Tuning a minibinder against a Planctomycetia carrier domain

The target, a carrier domain-containing protein from Planctomycetia (possibly one domain of it): MRTTDELLEALGNVVRQTFPDRDFPDSVDLDTRAFGDLGLASIDLVVLAERLDAHFGRRLPFGVFLKGLRDRGAEDLSLGDLVAFLQQHAG

The starting design, a 92-residue minibinder: SLRREYLRLLARLDPVLSSRAVGEDAAMREVIDILDDLVGVLRRVAERDPDEFREIGGRVEFLVRFFPEMFAGQDQEPLDRIERRVEAILAQ

Structure prediction before any mutation:
């Protein structure tokens, strides 16, 4: 999983697998918002983080990532933010 | 039921994670209370339902590793104690 497009595809698949009873858009892009567009709650991000650890077979530092967002006053995050995080840590 | 209590405890994390009005000390104290109750549920499930134990155990194990990162500037001893309790339950 090395390219942005590959990580975005993997992320979209994991989201759909994690929340199979929800209606998500058929396609997502780097500008898609986790809260505003996908309707996720904050606890859903923690559940998703657990599933991404399992998917990549390693412990990813999601607590640091989310603390960073909170410290900067971010009110939402994009899938592009998640993809950038995954690119840096999932290798 | 233990499943309902588990889901209720997970839902309690949402306002702690999303609220910017709550200071880090207060947020950490609430997380510690929630995790402590989750450990109680995990202990009870261990004797009753292997599939639930596996699911809840995996989630609680993730949470006790996740929150120390989120509260990195705070005294970690209370979270470290919870992690050790979780590890002991999962090892049995």
């Amino acid at each position: 999983m090395r390219t942005t497009d590959e990580l975005l595809e993997a992320l979209g698949n994991v989201v759909r697998q994690t929340f199979p009873d929800r209606d998500f858009p058929d396609s997502v892009d780097l500008d898609t918002r986790a809260f505003g567009d996908l309707g996720l709650a904050s606890i859903d991000l923690v559940v998703l983080a657990e599933r991404l650890d399992a998917h990549f077979g390693r412990r990813l530092p999601f607590g640091v990532f989310l603390k960073g967002l909170r410290d900067r006053g971010a009110e939402d995050l994009s899938l592009g933010d998640l993809v950038a995080f995954l690119q840096q840590h999932a290798g | 039921s233990l499943r309902r209590e588990y889901l209720r405890l997970l839902a309690r994390l949402d306002p702690v994670l999303s609220s910017r009005a709550v200071g880090e000390d207060a947020a950490m104290r609430e997380v510690i209370d929630i995790l402590d109750d989750l450990v109680g549920v995990l202990r009870r499930v261990a004797e009753r339902d292997p599939d639930e134990f596996r699911e809840i155990g995996g989630r609680v194990e993730f949470l006790v590793r996740f929150f120390p990162e989120m509260f990195a500037g705070q005294d970690q001893e209370p979270l470290d104690r919870i992690e050790r309790r979780v590890e002991a339950i999962l090892a049995q």

The site centres on the target's helical stretches from Ser42 to Asp53 and from Phe62 to Arg70. The binder's first helix meets target Ser42 and Ile43, while its third lays two phenylalanines around target Val46, with charged residues on either side.

All structures and outcomes here are computed predictions, not laboratory measurements. Each step alters the incumbent, the best design so far, and is judged against it.

1. Problem: What does Asp14Asn do in the binder's first helix? Solution: It is predicted to weaken binding greatly. Asp14 hydrogen-bonds to the backbone of target Ser42 and Ile43 and rests against Ile43, whereas Asn14 only grazes Ile43 and Asp44. The binder shifts, losing the bond from its Arg20 to target Gly73. A carboxylate suits the exposed backbone NH groups at the start of a helix, and a neutral amide may hold them less firmly.

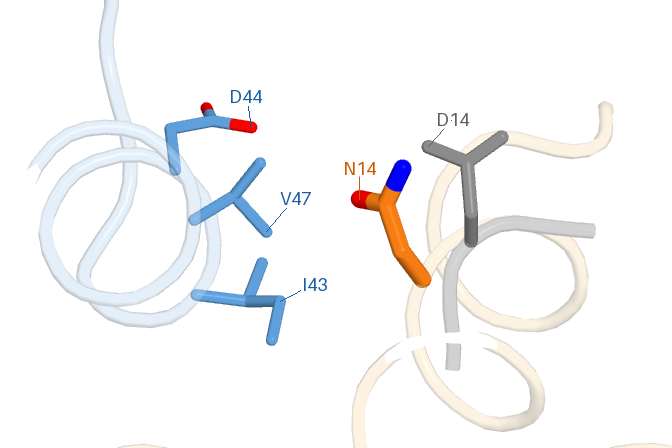
Asp14Asn near target Ile43, Asp44 and Val47, with the old binder overlaid on the new pose: old side chain gray, new one orange, target residues blue. Here and below, any dashes link polar atoms that lie close in one sampled model; the description keeps to bonds found in a majority of the models.

2. Problem: How does Asp14Asn + Gly73Asp, which adds a binder loop replacement, compare? Solution: The predicted loss is large. Asn14 again lacks the backbone bonds, and binder position 73 has no stable target contact before or after. The loop aspartate offers no apparent compensation.

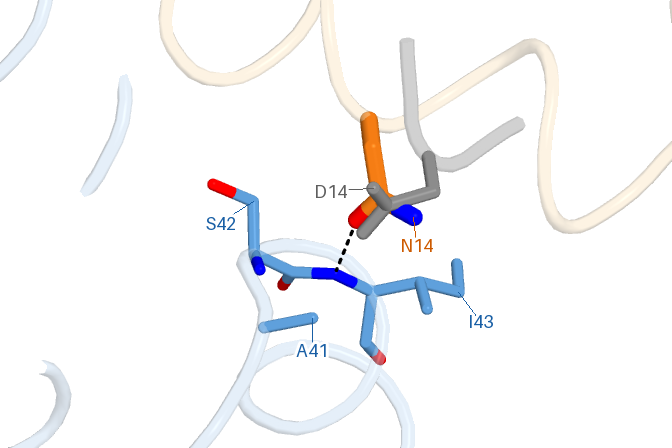
Asp14Asn beside target Ala41, Ser42 and Ile43.

3. Problem: What follows from Leu10Ala + Leu63Gln, in the first and third helices? Solution: Predicted binding is sharply reduced. The leucines only brush target Ile43 and Val46, respectively, yet the variant cannot be placed on the target with confidence. They may support the binder's own helix packing, though their roles cannot be separated here.

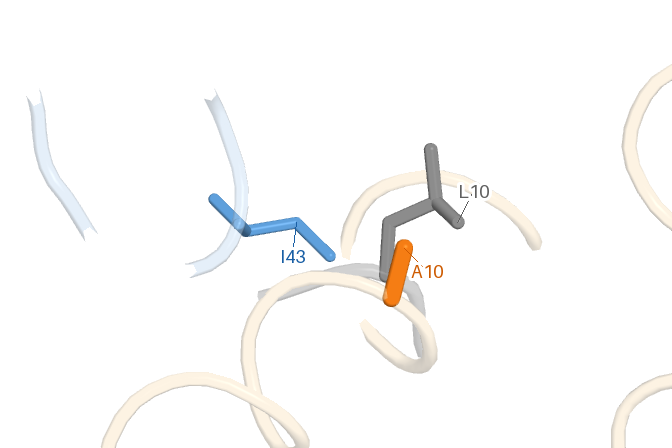
Leu10Ala beside target Ile43.

4. Problem: How does Val22Gln fare in the loop after the first helix? Solution: The variant is expected to be a much weaker binder. Val22 hydrogen-bonds through its backbone to target Arg70; Gln22 keeps no lasting contact, and the binder docks differently. Glutamine has the same backbone atoms, so the branched valine may matter for shaping the loop.

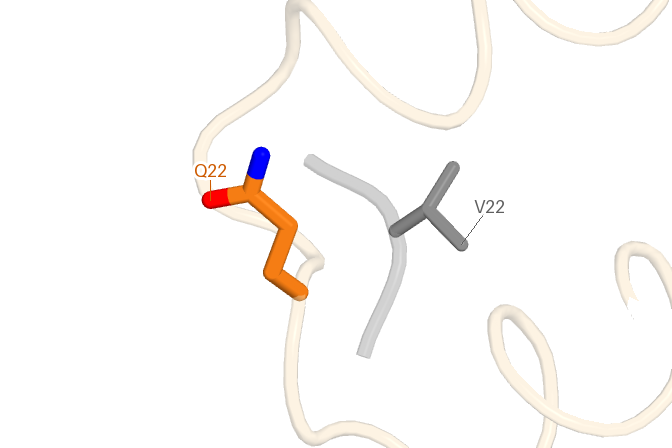
Val22Gln, with the old binder overlaid on the new pose and no target residue close enough to draw.

5. Problem: What about Arg20Val + Ile89Val, in that loop and the fourth helix? Solution: Predicted binding is essentially unchanged, and the incumbent stays. Arg20 lies against target Gly73 and bonds to its backbone, while Val20 merely skims target Arg70. Binder Val22 gains packing against Arg70, which may offset the loss. Position 89 makes no steady target contact in either form.

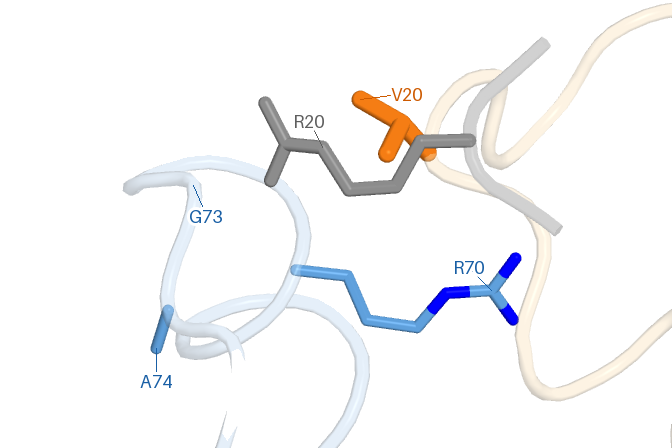
Arg20Val near target Arg70, Gly73 and Ala74.

6. Problem: What is the effect of Asp14Asn + Met70Gly, in the first and third helices? Solution: The pair is predicted to be very damaging. In a different pose, Asn14 trades the backbone bonds for glancing contacts, including target Phe19 and Arg22. Gly70 loses the methionine's light touch on target Gly63, Lys67 and Arg70. Glycine can loosen a helix, but Asp14Asn alone already gives a large predicted loss.

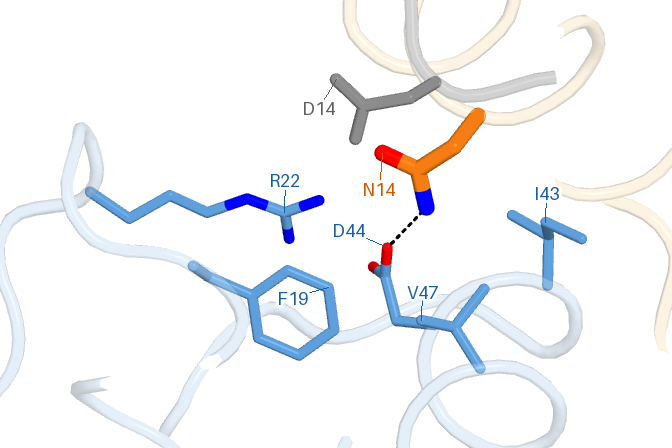
Asp14Asn near target Phe19, Arg22, Ile43, Asp44 and Val47, with the old binder overlaid on the new pose.

7. Problem: Where does Glu24Leu + Arg59Glu, in the second and third helices, lead? Solution: It leads to a large predicted loss. Two salt bridges disappear: binder Glu24 to target Lys67, and binder Arg59 to target Glu50. Leu24 hardly reaches target Arg70, and Glu59 keeps no stable contact, possibly because Glu50 repels it. Binder Phe62 also exchanges target Val46 for Asp53, a poorer partner for an aromatic ring. Either replacement, or both, could be responsible.

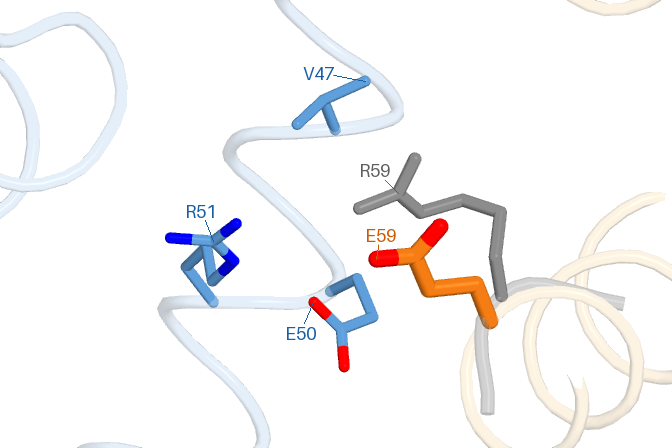
Arg59Glu near target Val47, Glu50 and Arg51.

8. Problem: What happens with Ser18Asp + Ser19Asp, where the first helix ends? Solution: Predicted binding falls steeply. The serines lightly touch target Ser42 and Arg70, respectively. With both replaced, the binder adopts another pose, where Asp18 grazes target Arg22 and Asp19 finds no steady partner. Adjacent negative charges may disturb this turn, but neither is tested alone.

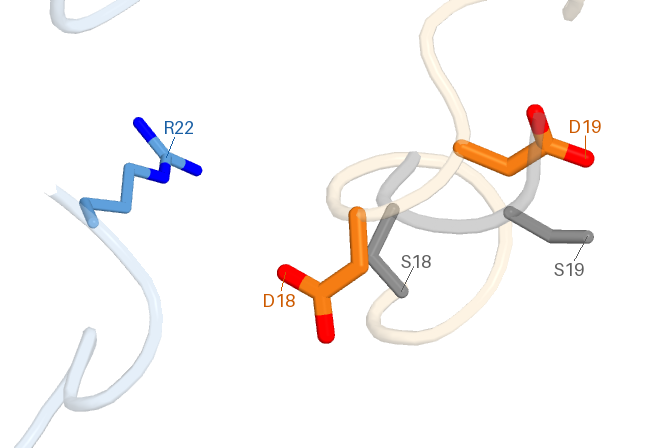
Ser18Asp + Ser19Asp near target Arg22, with the old binder overlaid on the new pose.

9. Problem: And Ser18Glu by itself? Solution: It is predicted to weaken binding severely. Ser18 sits just within reach of target Ser42, and with glutamate no reliable pose emerges. The long acidic side chain may fit poorly there, though no new contacts are available to confirm this.

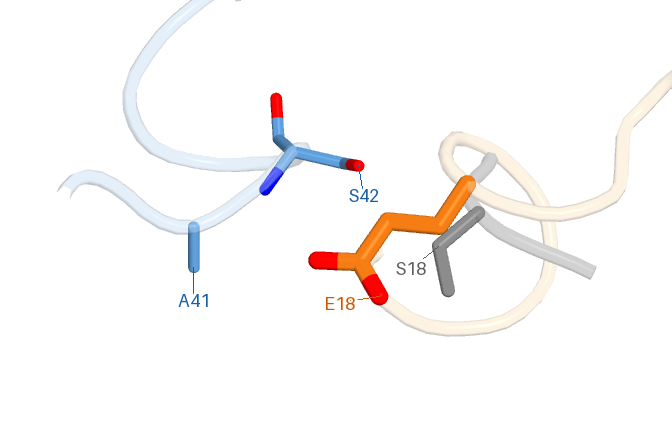
Ser18Glu near target Ala41 and Ser42, with the variant overlaid on the earlier design's pose.

10. Problem: How does Arg20Val behave alone? Solution: Predicted binding is greatly reduced. As in step 5, the bond and packing with target Gly73 give way to a faint contact with Arg70, but binder Val22 gains nothing this time. The contacts do not explain why including Ile89Val should make such a difference.

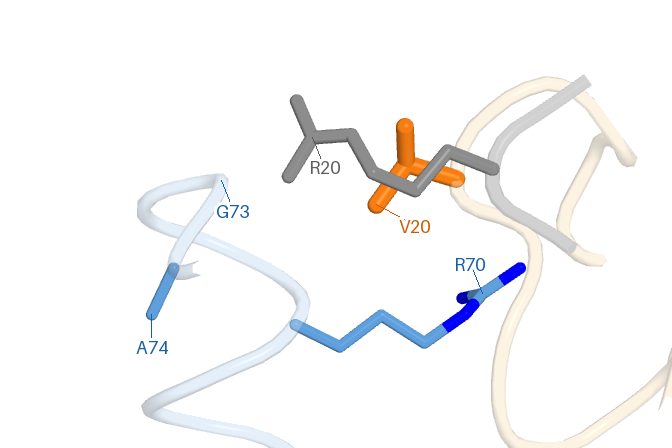
Arg20Val near target Arg70, Gly73 and Ala74.

11. Problem: What does Arg20Asp do at the same loop position? Solution: This variant is expected to be a far weaker binder. Asp20 has no stable target contact, and the pose shifts. Short and negatively charged, aspartate cannot donate the hydrogen bond that arginine offers to the backbone of target Gly73.

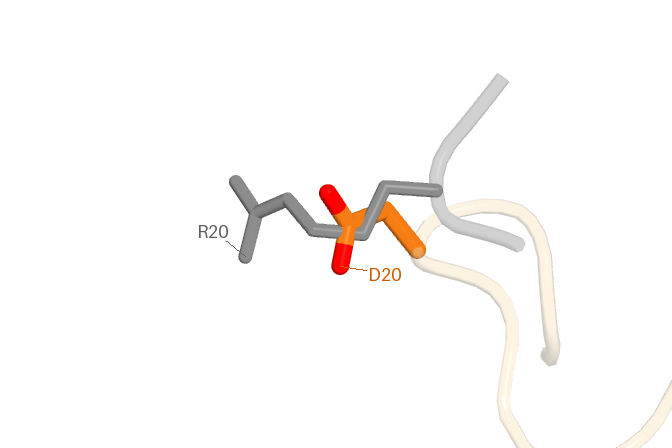
Arg20Asp, with the old binder overlaid on the new pose and no target residue close enough to draw.

12. Problem: How does Arg20Lys + Arg65Met, in the loop and third helix, turn out? Solution: The result is a large predicted loss. Lys20 keeps the positive charge but not the contact with target Gly73. Binder Arg65 packs against target Arg59, with a hydrogen bond involving the backbone, whereas Met65 only brushes target Arg70 in a changed pose. Both arginines' contacts vanish together, so neither can be singled out.

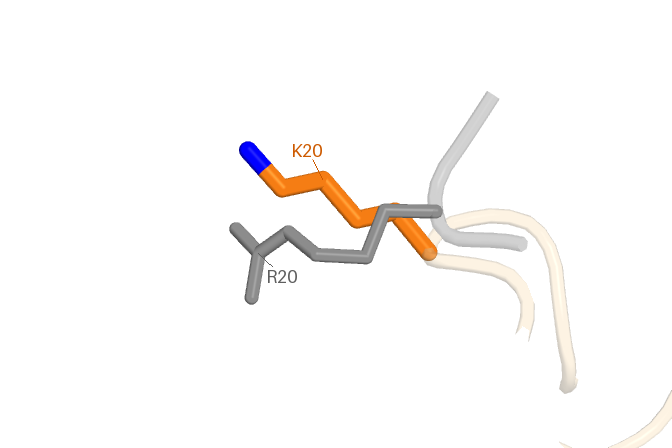
Arg20Lys, with the old binder overlaid on the new pose and no target residue close enough to draw.

13. Problem: What comes of Phe66Val + Glu69Val in the third helix? Solution: It is predicted to be highly damaging. Binder Phe66 nestles among target Val46, Phe62, Gly63 and Leu66. Binder Glu69 forms a salt bridge with target Arg59, bonds to the Gly63 backbone and lies along Pro61, Gly63 and Val64. The variant has no dependable pose, plausibly because valine supplies neither the ring's bulk nor the carboxylate, and is also a poor helix former.

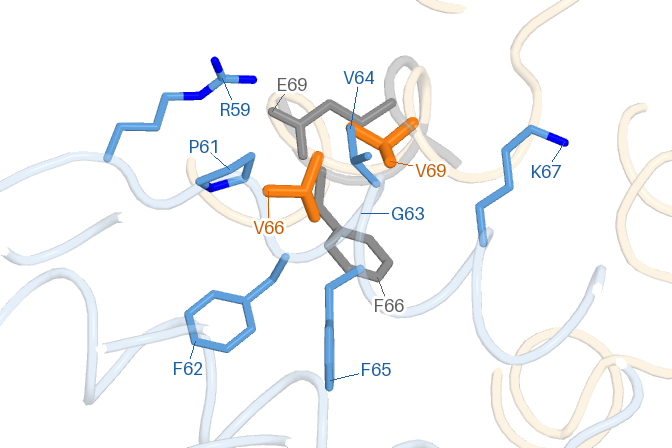
Phe66Val + Glu69Val near target Arg59, Pro61 to Phe65 and Lys67, with the variant overlaid on the earlier design's pose.

14. Problem: What does Pro68Gln do in the same helix? Solution: It is predicted to strengthen binding, and the variant becomes the incumbent. Neither residue has a steady target contact. Binder Arg20 even loses its bond to target Gly73, and binder Glu69 its packing on target Val64, so the contacts do not account for the gain. Glutamine restores a backbone NH that proline lacks, which may help the helix carrying Phe66 and Glu69.

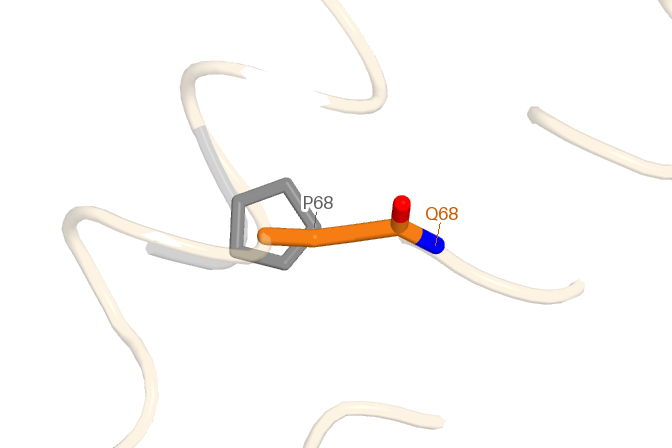
Pro68Gln, with no target residue close enough to draw.

15. Problem: With Gln68 in place, how does Asp14Asn + Ser18Asp fare? Solution: Predicted binding is improved, and both replacements join the incumbent. Asn14 now retains the backbone bonds to target Ser42 and Ile43 and the packing on Ile43. Asp18 turns a light touch on Ser42 into a hydrogen bond, although binder Leu17 loses target Val46. Both replacements appeared in earlier predicted losses, so context seems decisive. Perhaps Asp18 steadies Asn14 while keeping one negative charge nearby, but their contributions, and any help from Gln68, are not isolated.

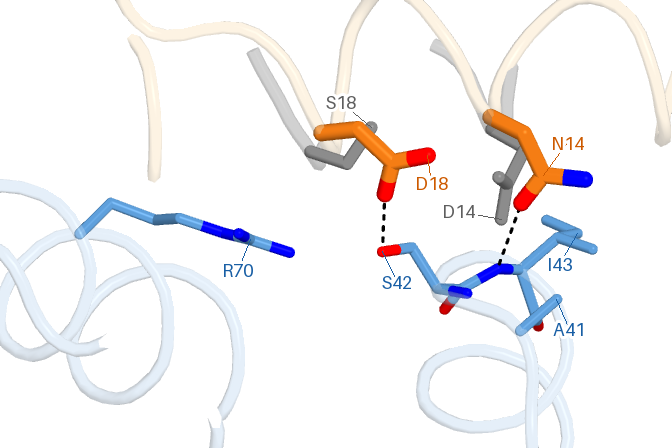
Asp14Asn + Ser18Asp near target Ala41, Ser42, Ile43 and Arg70.

16. Problem: What does Arg20Val do on this incumbent? Solution: It is predicted to be tolerated, with no clear gain, and is not carried forward. Arg20 now only skims target Arg70 and Gly73, and Val20 skims Arg70. With the Gly73 bond already gone, there seems to be little left to lose.

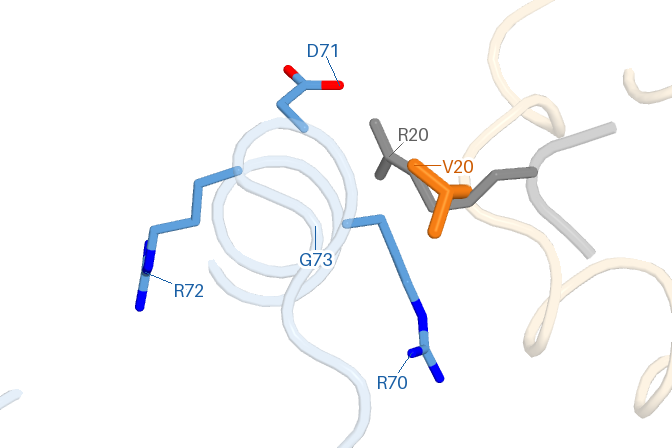
Arg20Val near target Arg70, Asp71, Arg72 and Gly73.

The best design overall carries Asp14Asn + Ser18Asp + Pro68Gln. It has a confidently modelled interface and is expected to be a stronger binder than the start.

Its sequence: SLRREYLRLLARLNPVLDSRAVGEDAAMREVIDILDDLVGVLRRVAERDPDEFREIGGRVEFLVRFFQEMFAGQDQEPLDRIERRVEAILAQ

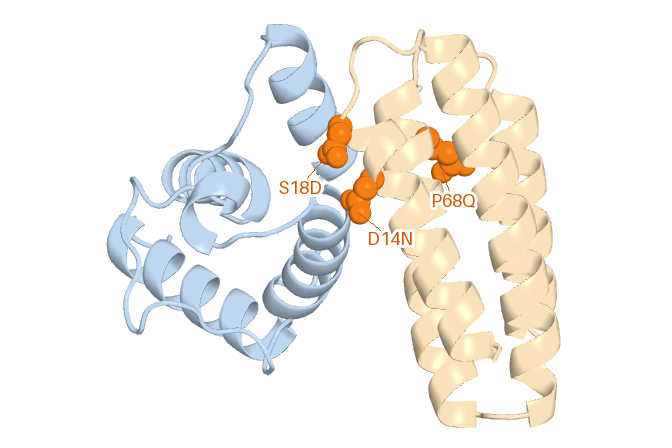
The final complex, with the target pale blue, the binder pale orange and the side chains that differ from the start as orange spheres.

For this target, the predictions favor hydrophobic packing bordered by well-placed polar groups. Binder Leu10 and Leu13 cover target Ile43. Aromatic rings at binder positions 62 and 66 flank target Val46, and binder Met70 rests on target Leu66. Around target Ser42, the favored arrangement is a short hydrogen-bonding side chain at binder position 14: aspartate, or asparagine accompanied by Asp18 and Gln68.

At the edges, the modelled interface pairs binder Glu24 with target Lys67, binder Arg59 with target Glu50, and binder Arg65 with target Asp53. Binder Glu69 bonds to the backbone of target Phe62 and Gly63. Several of these roles rest on contacts or paired replacements rather than single tests.

The predictions prefer glutamine to proline at binder position 68 and valine to glutamine at 22, while Arg20 appears dispensable in the final design. On the starting design, they argue against Asn14 alone, Glu18, Asp20, neighbouring aspartates at 18 and 19, trimming Leu10 and Leu63 together, giving up both salt bridges at 24 and 59, and placing valines at both 66 and 69.